# Side-chain replacements in a minibinder against S-adenosylmethionine tRNA ribosyltransferase

The target was bacterial S-adenosylmethionine tRNA ribosyltransferase.

Target sequence: MGRAIRTEDDAARSTAAHAERTCASCGRRMPANAGPETKWCSDACRRHKVDDTDRHLERTIDALLDARAATSTICPSDAARAIGGDTWRDLMEPARRAARRMVARGEVEITQGGSVVDPSTAKGPIRIRRPR

Starting binder sequence: MSEQKRKDLETLERLLRKIKNLKDNMEFLTDYNVFVMNVTEAMGKPFSFAQRYIDRGHELFKTKPSEEARREAIELVESLLEEFLRQ

Here is the predicted structure of the unmutated complex.
Amino acid sequence: MGRAIRTEDDAARSTAAHAERTCASCGRRMPANAGPETKWCSDACRRHKVDDTDRHLERTIDALLDARAATSTICPSDAARAIGGDTWRDLMEPARRAARRMVARGEVEITQGGSVVDPSTAKGPIRIRRPR
Amino acid sequence: MSEQKRKDLETLERLLRKIKNLKDNMEFLTDYNVFVMNVTEAMGKPFSFAQRYIDRGHELFKTKPSEEARREAIELVESLLEEFLRQ
Repeated sequence: MGRAIRTEDDAARSTAAHAERTCASCGRRMPANAGPETKWCSDACRRHKVDDTDRHLERTIDALLDARAATSTICPSDAARAIGGDTWRDLMEPARRAARRMVARGEVEITQGGSVVDPSTAKGPIRIRRPR
Repeated sequence: MSEQKRKDLETLERLLRKIKNLKDNMEFLTDYNVFVMNVTEAMGKPFSFAQRYIDRGHELFKTKPSEEARREAIELVESLLEEFLRQ
């Protein structure tokens, strides 16, 4: 047997190459079986590309956090309500998606009970803040 | 005035200057809404207070030419700033 092809060496290279890929639409971590060129975690996300409303929610989250002390938090409903209109509740899930995309870019953190949580698996109410 | 009120005032004045210089209506309305939410919190008022102004801003841009809507929205936020200062 020549030099053993160790899974450790392969895993290290793979880990560095594949660290923290996220869905371009929902911001969740890509499935482990997703091909390296795949941008979306599902057909639903591929069909629901980031649009002007989604970008508006991201700008709103930025503006809300920028207007506050560095340690302050907001919730998705703050962004949804700031866009306005009597349908703001329909913007709750888009606002959560926007926050996850911003986490993926290192722009914010998502917390529950004051602790940073995994955006891909967190359930229930969340808070959004600037990183540390 | 307290240190917190001074900091809130600095934030509100910066937001107002930014709003007055924005050319894009969507960006204007976003920062108008952020101002309204910030001044509401600074005055210790419930979100329902902010909601009225957020709804009014939306209606202004829906029903009026942009120049008139922007002028009226600025008058609203300047009035809110004056109310904050009177506390």

All structures and binding effects here were computed rather than measured, so they may be mistaken.

## Trial 1: Phe47 to Leu

The starting binder served as the first template. Its Phe47, on helix 3, rested against target Arg81 and was replaced with Leu.

Against the target, this made for a worse predicted binder. The model could not place the variant reliably, so I can only infer that the shorter, branched side chain covered Arg81 less well.

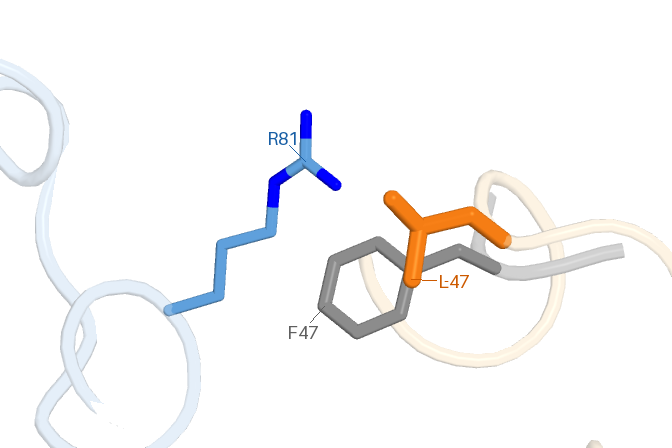
Phe47 to Leu beside target Arg81, with the old side chain in gray, the new one in orange and target residues in blue. These views use one predicted model apiece and draw its polar contacts as dashes; the description keeps to bonds found in a majority of the models.

## Trial 2: Asn33 to Trp and Val34 to Ile

Both replacements sat on binder helix 2. Asn33 had touched target Ala82 and hydrogen-bonded to its backbone, while Val34 had nestled against target Ala63 and Leu64.

Carrying both, the modelled complex appeared less stable than the template's, and no dependable arrangement emerged. A lost hydrogen bond or crowding by either larger side chain could have been responsible.

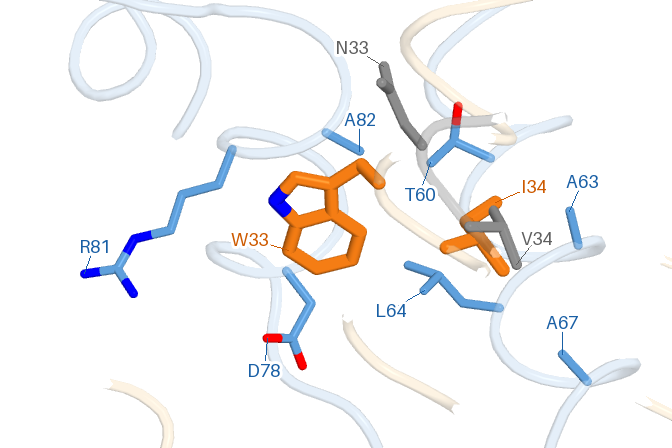
Asn33 to Trp and Val34 to Ile, with target residues including Ala63, Leu64 and Ala82.

## Trial 3: Ile54 to Val

Ile54, on binder helix 3, only grazed target Arg81, Ala82 and Gly84. Val shortened it by one carbon.

With this variant, binding was expected to stay about level, and the template was kept. Val brushed the same residues plus target Ile83, which suggests that the extra carbon had contributed little in this setting.

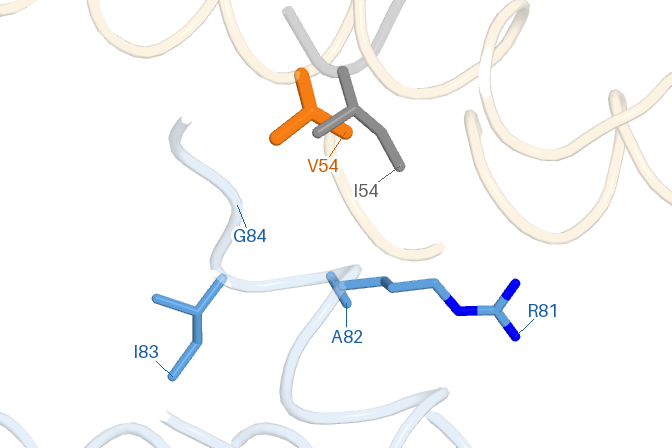
Ile54 to Val near target Arg81, Ala82, Ile83 and Gly84.

## Trial 4: Val34 to Ala and Glu41 to Arg

This trial trimmed binder Val34, which met target Ala63 and Leu64, and reversed the charge of Glu41, further along helix 2 and just within reach of target Arg68.

Predicted engagement of the target waned sharply, leaving no trustworthy pose. Ala may have left a hydrophobic gap, and the new Arg may have repelled Arg68, but the two effects were not separated.

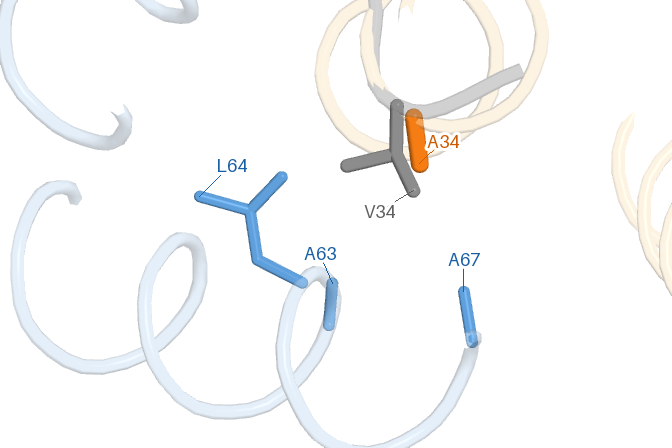
Val34 to Ala, laid onto the template's pose beside target Ala63, Leu64 and Ala67.

## Trial 5: Val34 to Glu

Here binder Val34 changed alone, offering a carboxylate to target Ala63 and Leu64 in place of its methyl groups.

The computed result was much weaker binding. No reliable contacts could be read. Burying a charge against nonpolar side chains strips away its water without supplying a partner, which was the likely cost.

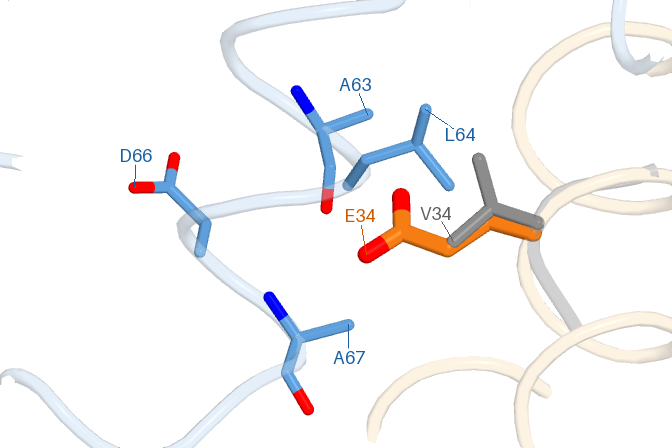
Val34 to Glu, overlaid on the template's pose with target Ala63, Leu64, Asp66 and Ala67.

## Trial 6: Arg14 to Glu and Met37 to Lys

Arg14, on binder helix 1, hydrogen-bonded to the backbone of target Asp66. Met37, on helix 2, lay among target Leu64, Asp78 and Ala82.

The double variant, modelled with the target, was seemingly a far weaker binder, with no settled position. Glu cannot donate the hydrogen bond that Arg did, and Lys would bring charge into a partly nonpolar site. Either could have mattered.

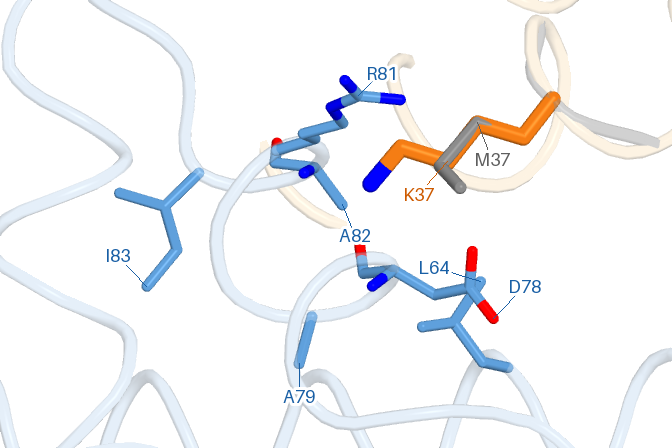
Met37 to Lys, laid onto the template's pose among target residues including Leu64, Asp78 and Ala82.

## Trial 7: Gln51 to Ala and His58 to Lys

Neither Gln51 nor His58, both on binder helix 3, had any lasting contact with the target.

Together, the replacements made for a far better predicted binder, which became the template. Ala51 sat against target Gly85, and Lys58 hydrogen-bonded to the backbone of target Gly84. Binder Phe47 also gained target Gly85 and Trp88, and binder Ile54 reached Gly85. Plausibly the small Ala let the helix approach this glycine-containing stretch while the long Lys reached an exposed carbonyl, though neither was tested alone.

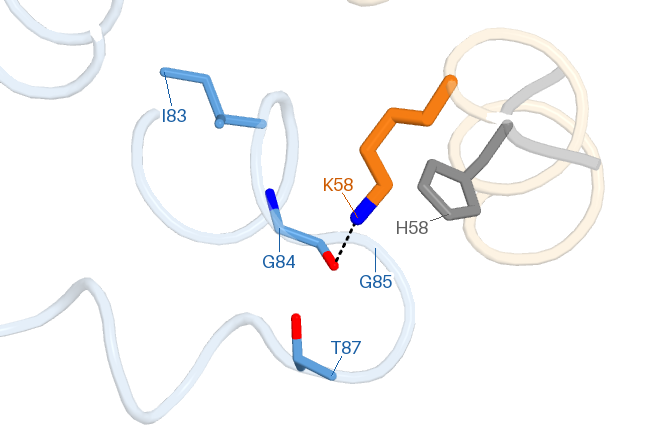
His58 to Lys beside target Ile83, Gly84, Gly85 and Thr87.

## Trial 8: Thr30 to Gln and Asn38 to Tyr

On binder helix 2, Thr30 hydrogen-bonded to target His56 and lay against it, Arg59 and Thr60. Asn38 merely skimmed target Ala67.

With this pair, the predicted complex appeared much less stable than the template's. Gln30 still touched His56 and Arg59 but lost the hydrogen bond and Thr60. Tyr38 settled on Ala67 and binder Met37 gained target Arg81, while binder Ala51 left target Gly85. The larger residues may have shifted the binder out of its close fit.

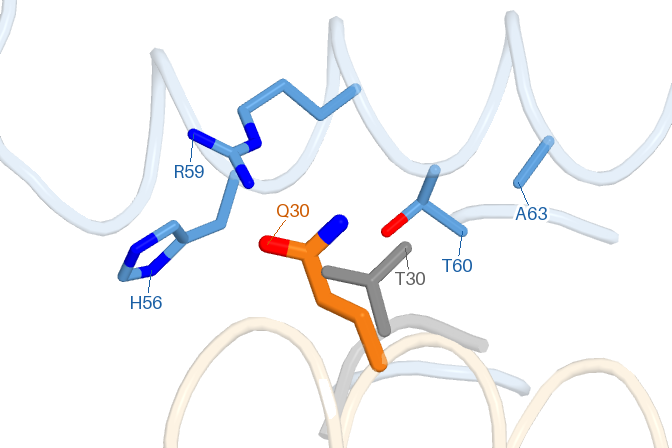
Thr30 to Gln facing target His56, Arg59, Thr60 and Ala63.

## Trial 9: Thr30 to Gln and Val34 to Leu

Binder Thr30, the hydrogen-bond partner of target His56, again became Gln. This time Leu also replaced Val34 opposite target Ala63 and Leu64.

Binding was expected to decrease greatly relative to the template, and the geometry was too uncertain to interpret. Gln30 was a suspect, being shared with the previous trial, but Leu might also have fitted poorly in a space suited to Val.

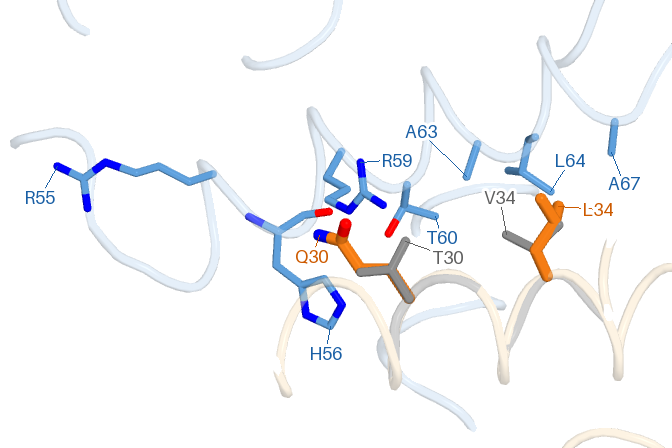
Thr30 to Gln and Val34 to Leu, superimposed on the template's pose near target His56, Thr60, Ala63 and Leu64.

## Trial 10: Asn33 to Trp

Trp now replaced binder Asn33 by itself, removing the amide that bonded to the backbone of target Ala82.

Modelled engagement of the target fell steeply, and no convincing complex formed. This time the loss belonged to position 33. Probably the bulky indole could neither fit the space nor reproduce the hydrogen bond.

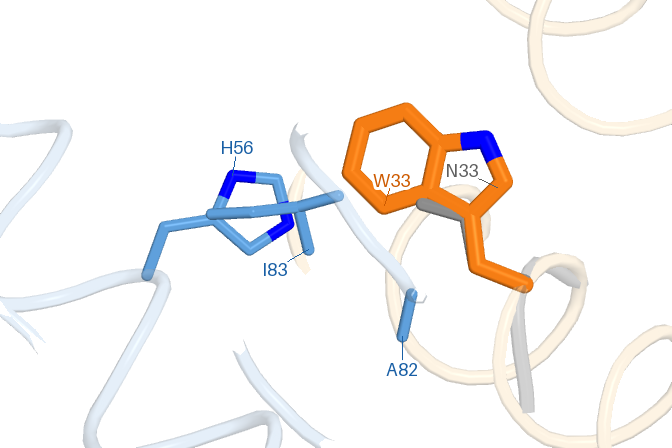
Asn33 to Trp near target His56, Ala82 and Ile83.

## Trial 11: Asp55 to Tyr

Asp55, on binder helix 3, sat close to the similarly negative target Asp86. Tyr exchanged that charge for a neutral ring.

The calculation gave much weaker binding. Tyr55 found no stable partner, binder Ala51 and Ile54 lost target Gly85, and binder Lys58 lost its bond to target Gly84. New contacts from binder Arg14 to the target Ala67 backbone and binder Met37 to target Arg81 did not compensate. The ring's bulk may have pushed helix 3 off the loop.

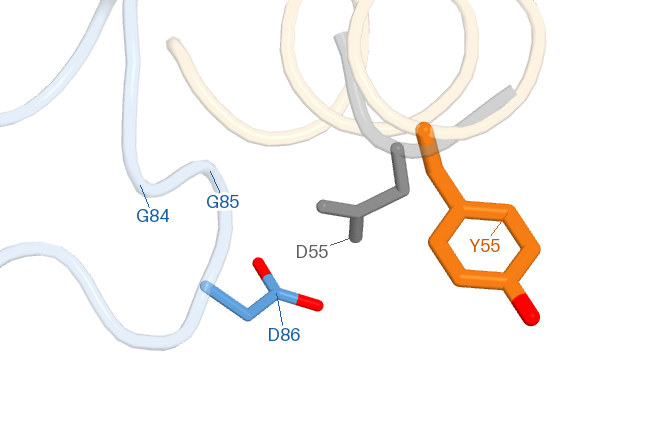
Asp55 to Tyr beside target Gly84, Gly85 and Asp86.

## Trial 12: Met26 to His

Met26, early in binder helix 2, leaned on target His56 before His took its place.

Modelled in the complex, this variant was seemingly a much weaker binder. His26 kept that contact and added a hydrogen bond to target Arg59, while binder Thr30 lost touch with Arg59. These small changes did not explain so large a drop.

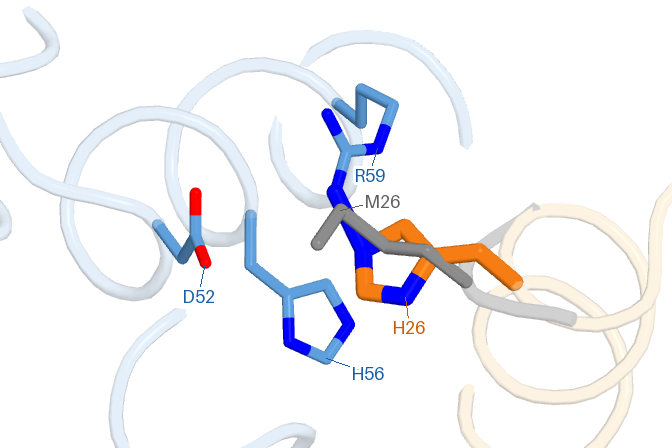
Met26 to His with target Asp52, His56 and Arg59.

## Trial 13: Phe47 to Lys and Ala51 to Arg

Two positive side chains went onto binder helix 3, where Phe47 had covered target Arg81, Gly85 and Trp88, and Ala51 had met Gly85.

Against the target, the pair made for a far worse predicted binder that could not be positioned with confidence. Arg may have been too large for the close approach at Gly85, although this trial alone could not apportion the loss.

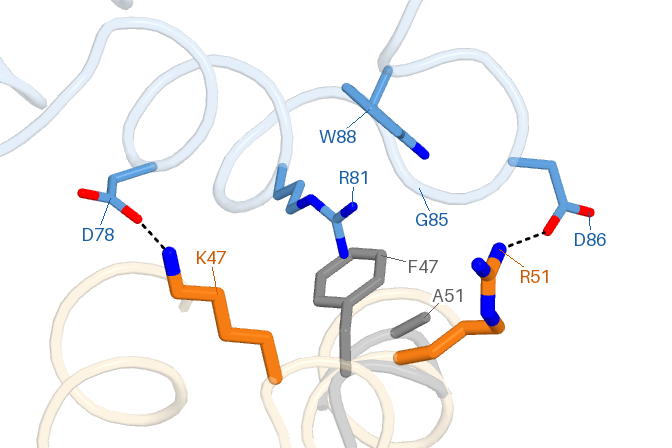
Phe47 to Lys and Ala51 to Arg, with target residues including Arg81, Gly85 and Trp88.

## Trial 14: Thr11 to Gln

Thr11, on binder helix 1, rested on target Ala67 and was replaced with the longer Gln.

Carrying Gln11, the modelled complex appeared less stable than the template's. Gln only brushed Ala67, and binder Leu15 lost it too, although binder Met26 gained target Arg59 and binder Met37 gained target Arg81. Compact Thr probably matched the small alanine surface better than a flexible, polar chain did.

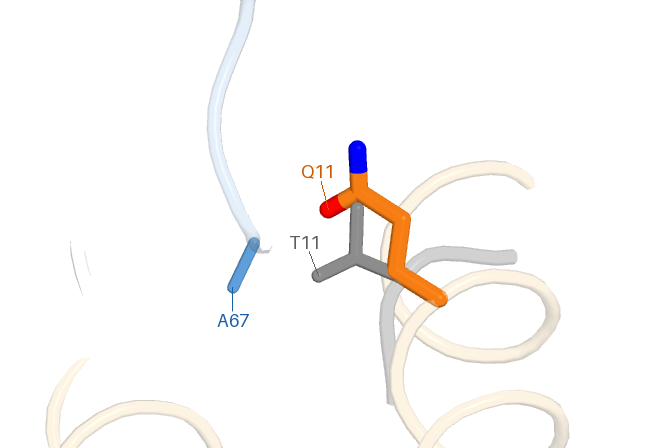
Thr11 to Gln opposite target Ala67.

## Trial 15: Asp31 to Tyr

Asp31, on binder helix 2, made only glancing contact with target Ala63 before becoming Tyr.

Binding was expected to increase, and this variant became the template. Tyr31 lay properly against Ala63. An aromatic ring likely suited that methyl group better than a carboxylate, extending the nonpolar patch beside binder Val34.

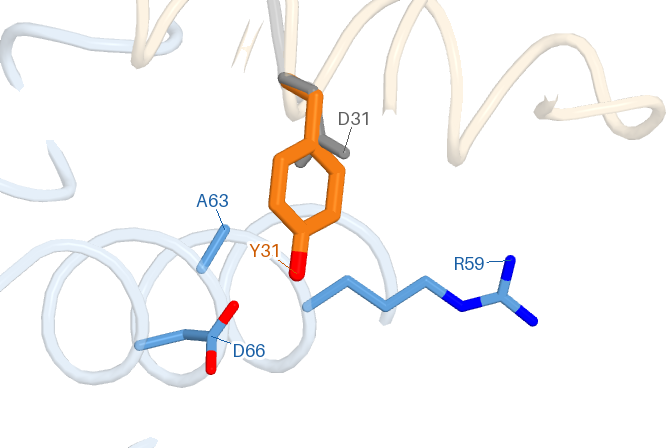
Asp31 to Tyr near target Arg59, Ala63 and Asp66.

## Trial 16: Met37 to Asn and Asp55 to Arg

In this template, binder Met37 touched target Ala82. Binder Asp55 hydrogen-bonded to the backbone of target Asp86, despite their like charges.

Predicted engagement by the double variant waned greatly. Arg55 formed a salt bridge with Asp86, and binder Tyr31 bonded to target Asp66. However, Asn37 held no steady contact, and binder Ala51, Ile54 and Lys58 lost their hold on target Gly84 and Gly85. The same loop contacts had vanished with Tyr55, hinting at a size limit there, but losing Met could also have contributed.

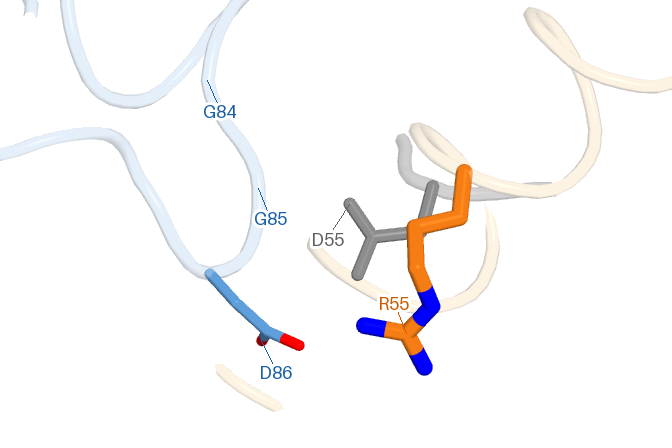
Asp55 to Arg beside target Gly84, Gly85 and Asp86.

## Trial 17: Leu22 to Ala

Leu22, in the binder loop before helix 2, had no persistent target contact and was cut back to Ala.

Tighter binding was computed, and the replacement was carried forward. Ala22 did not engage the target either, but binder Met26 gained target Arg55 while binder Thr30 lost target Thr60. The loop may have adjusted the seating of helix 2, though the contacts offered no clear explanation.

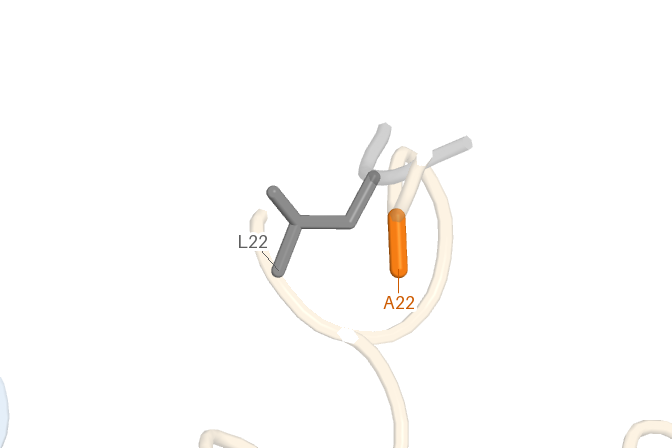
Leu22 to Ala, with no target residue close enough to be drawn.

## Trial 18: Phe47 to Lys

Binder Phe47, still against target Arg81, Gly85 and Trp88, now became Lys on its own.

The modelled variant was seemingly no different as a binder, so the template kept Phe. Lys47 retained Arg81 and formed a salt bridge with target Asp78, while binder Asp55 gained Gly85. These gains may have offset the lost ring contacts. That pointed toward Arg51 as the trouble in trial 13, although the templates differed.

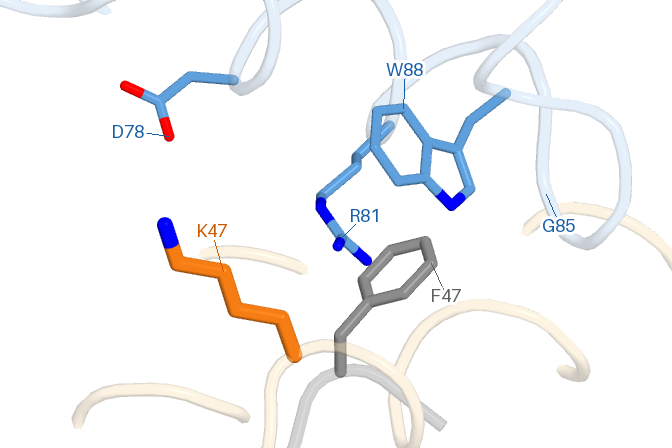
Phe47 to Lys among target Asp78, Arg81, Gly85 and Trp88.

## The overall best design

The best design carried Leu22 to Ala, Asp31 to Tyr, Gln51 to Ala and His58 to Lys. It was predicted to bind far better than the start, with a confidently modelled interface.

Final binder sequence: MSEQKRKDLETLERLLRKIKNAKDNMEFLTYYNVFVMNVTEAMGKPFSFAARYIDRGKELFKTKPSEEARREAIELVESLLEEFLRQ

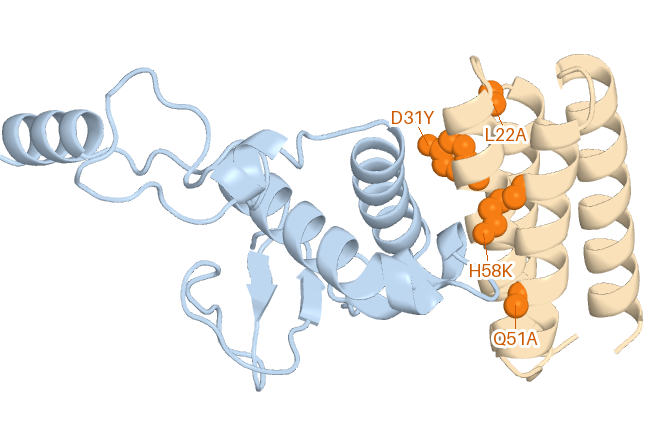
The whole final complex, with the target in pale blue, the binder in pale orange and side chains that differ from the start as orange spheres.

## What this target wants from a binder

The predictions favored a close-fitting binder helix 2. That meant nonpolar Val34 against target Ala63 and Leu64, aromatic Tyr31 on Ala63, and flexible Met26 and Met37 at target His56 and Ala82, respectively. Between the methionines, small polar Thr30 and Asn33 hydrogen-bonded to His56 and the Ala82 backbone.

On binder helix 3, they favored small Ala51 together with Lys58, which bonded to the backbone of target Ile83 and Gly84. Ile54 and short Asp55 lay along the adjoining target loop. Position 47 accepted Phe or Lys, both able to reach along target Arg81, whereas Leu fared worse.

At the edges, the models preferred compact binder Thr11 against target Ala67 and Ala at binder position 22. Binder Asp24 and Glu41 formed salt bridges with target Arg59 and Arg68, though neither was tested alone.

The predictions argued against Glu at binder position 34, Trp at 33, His at 26, Gln at 11 and Tyr at 55. Less directly, paired replacements cautioned against resizing Val34, lengthening Thr30, making Met37 polar or putting Arg at 51 or 55. An added hydrogen bond or salt bridge did not ensure better predicted binding, particularly when helix 3 lost its fit against the target loop.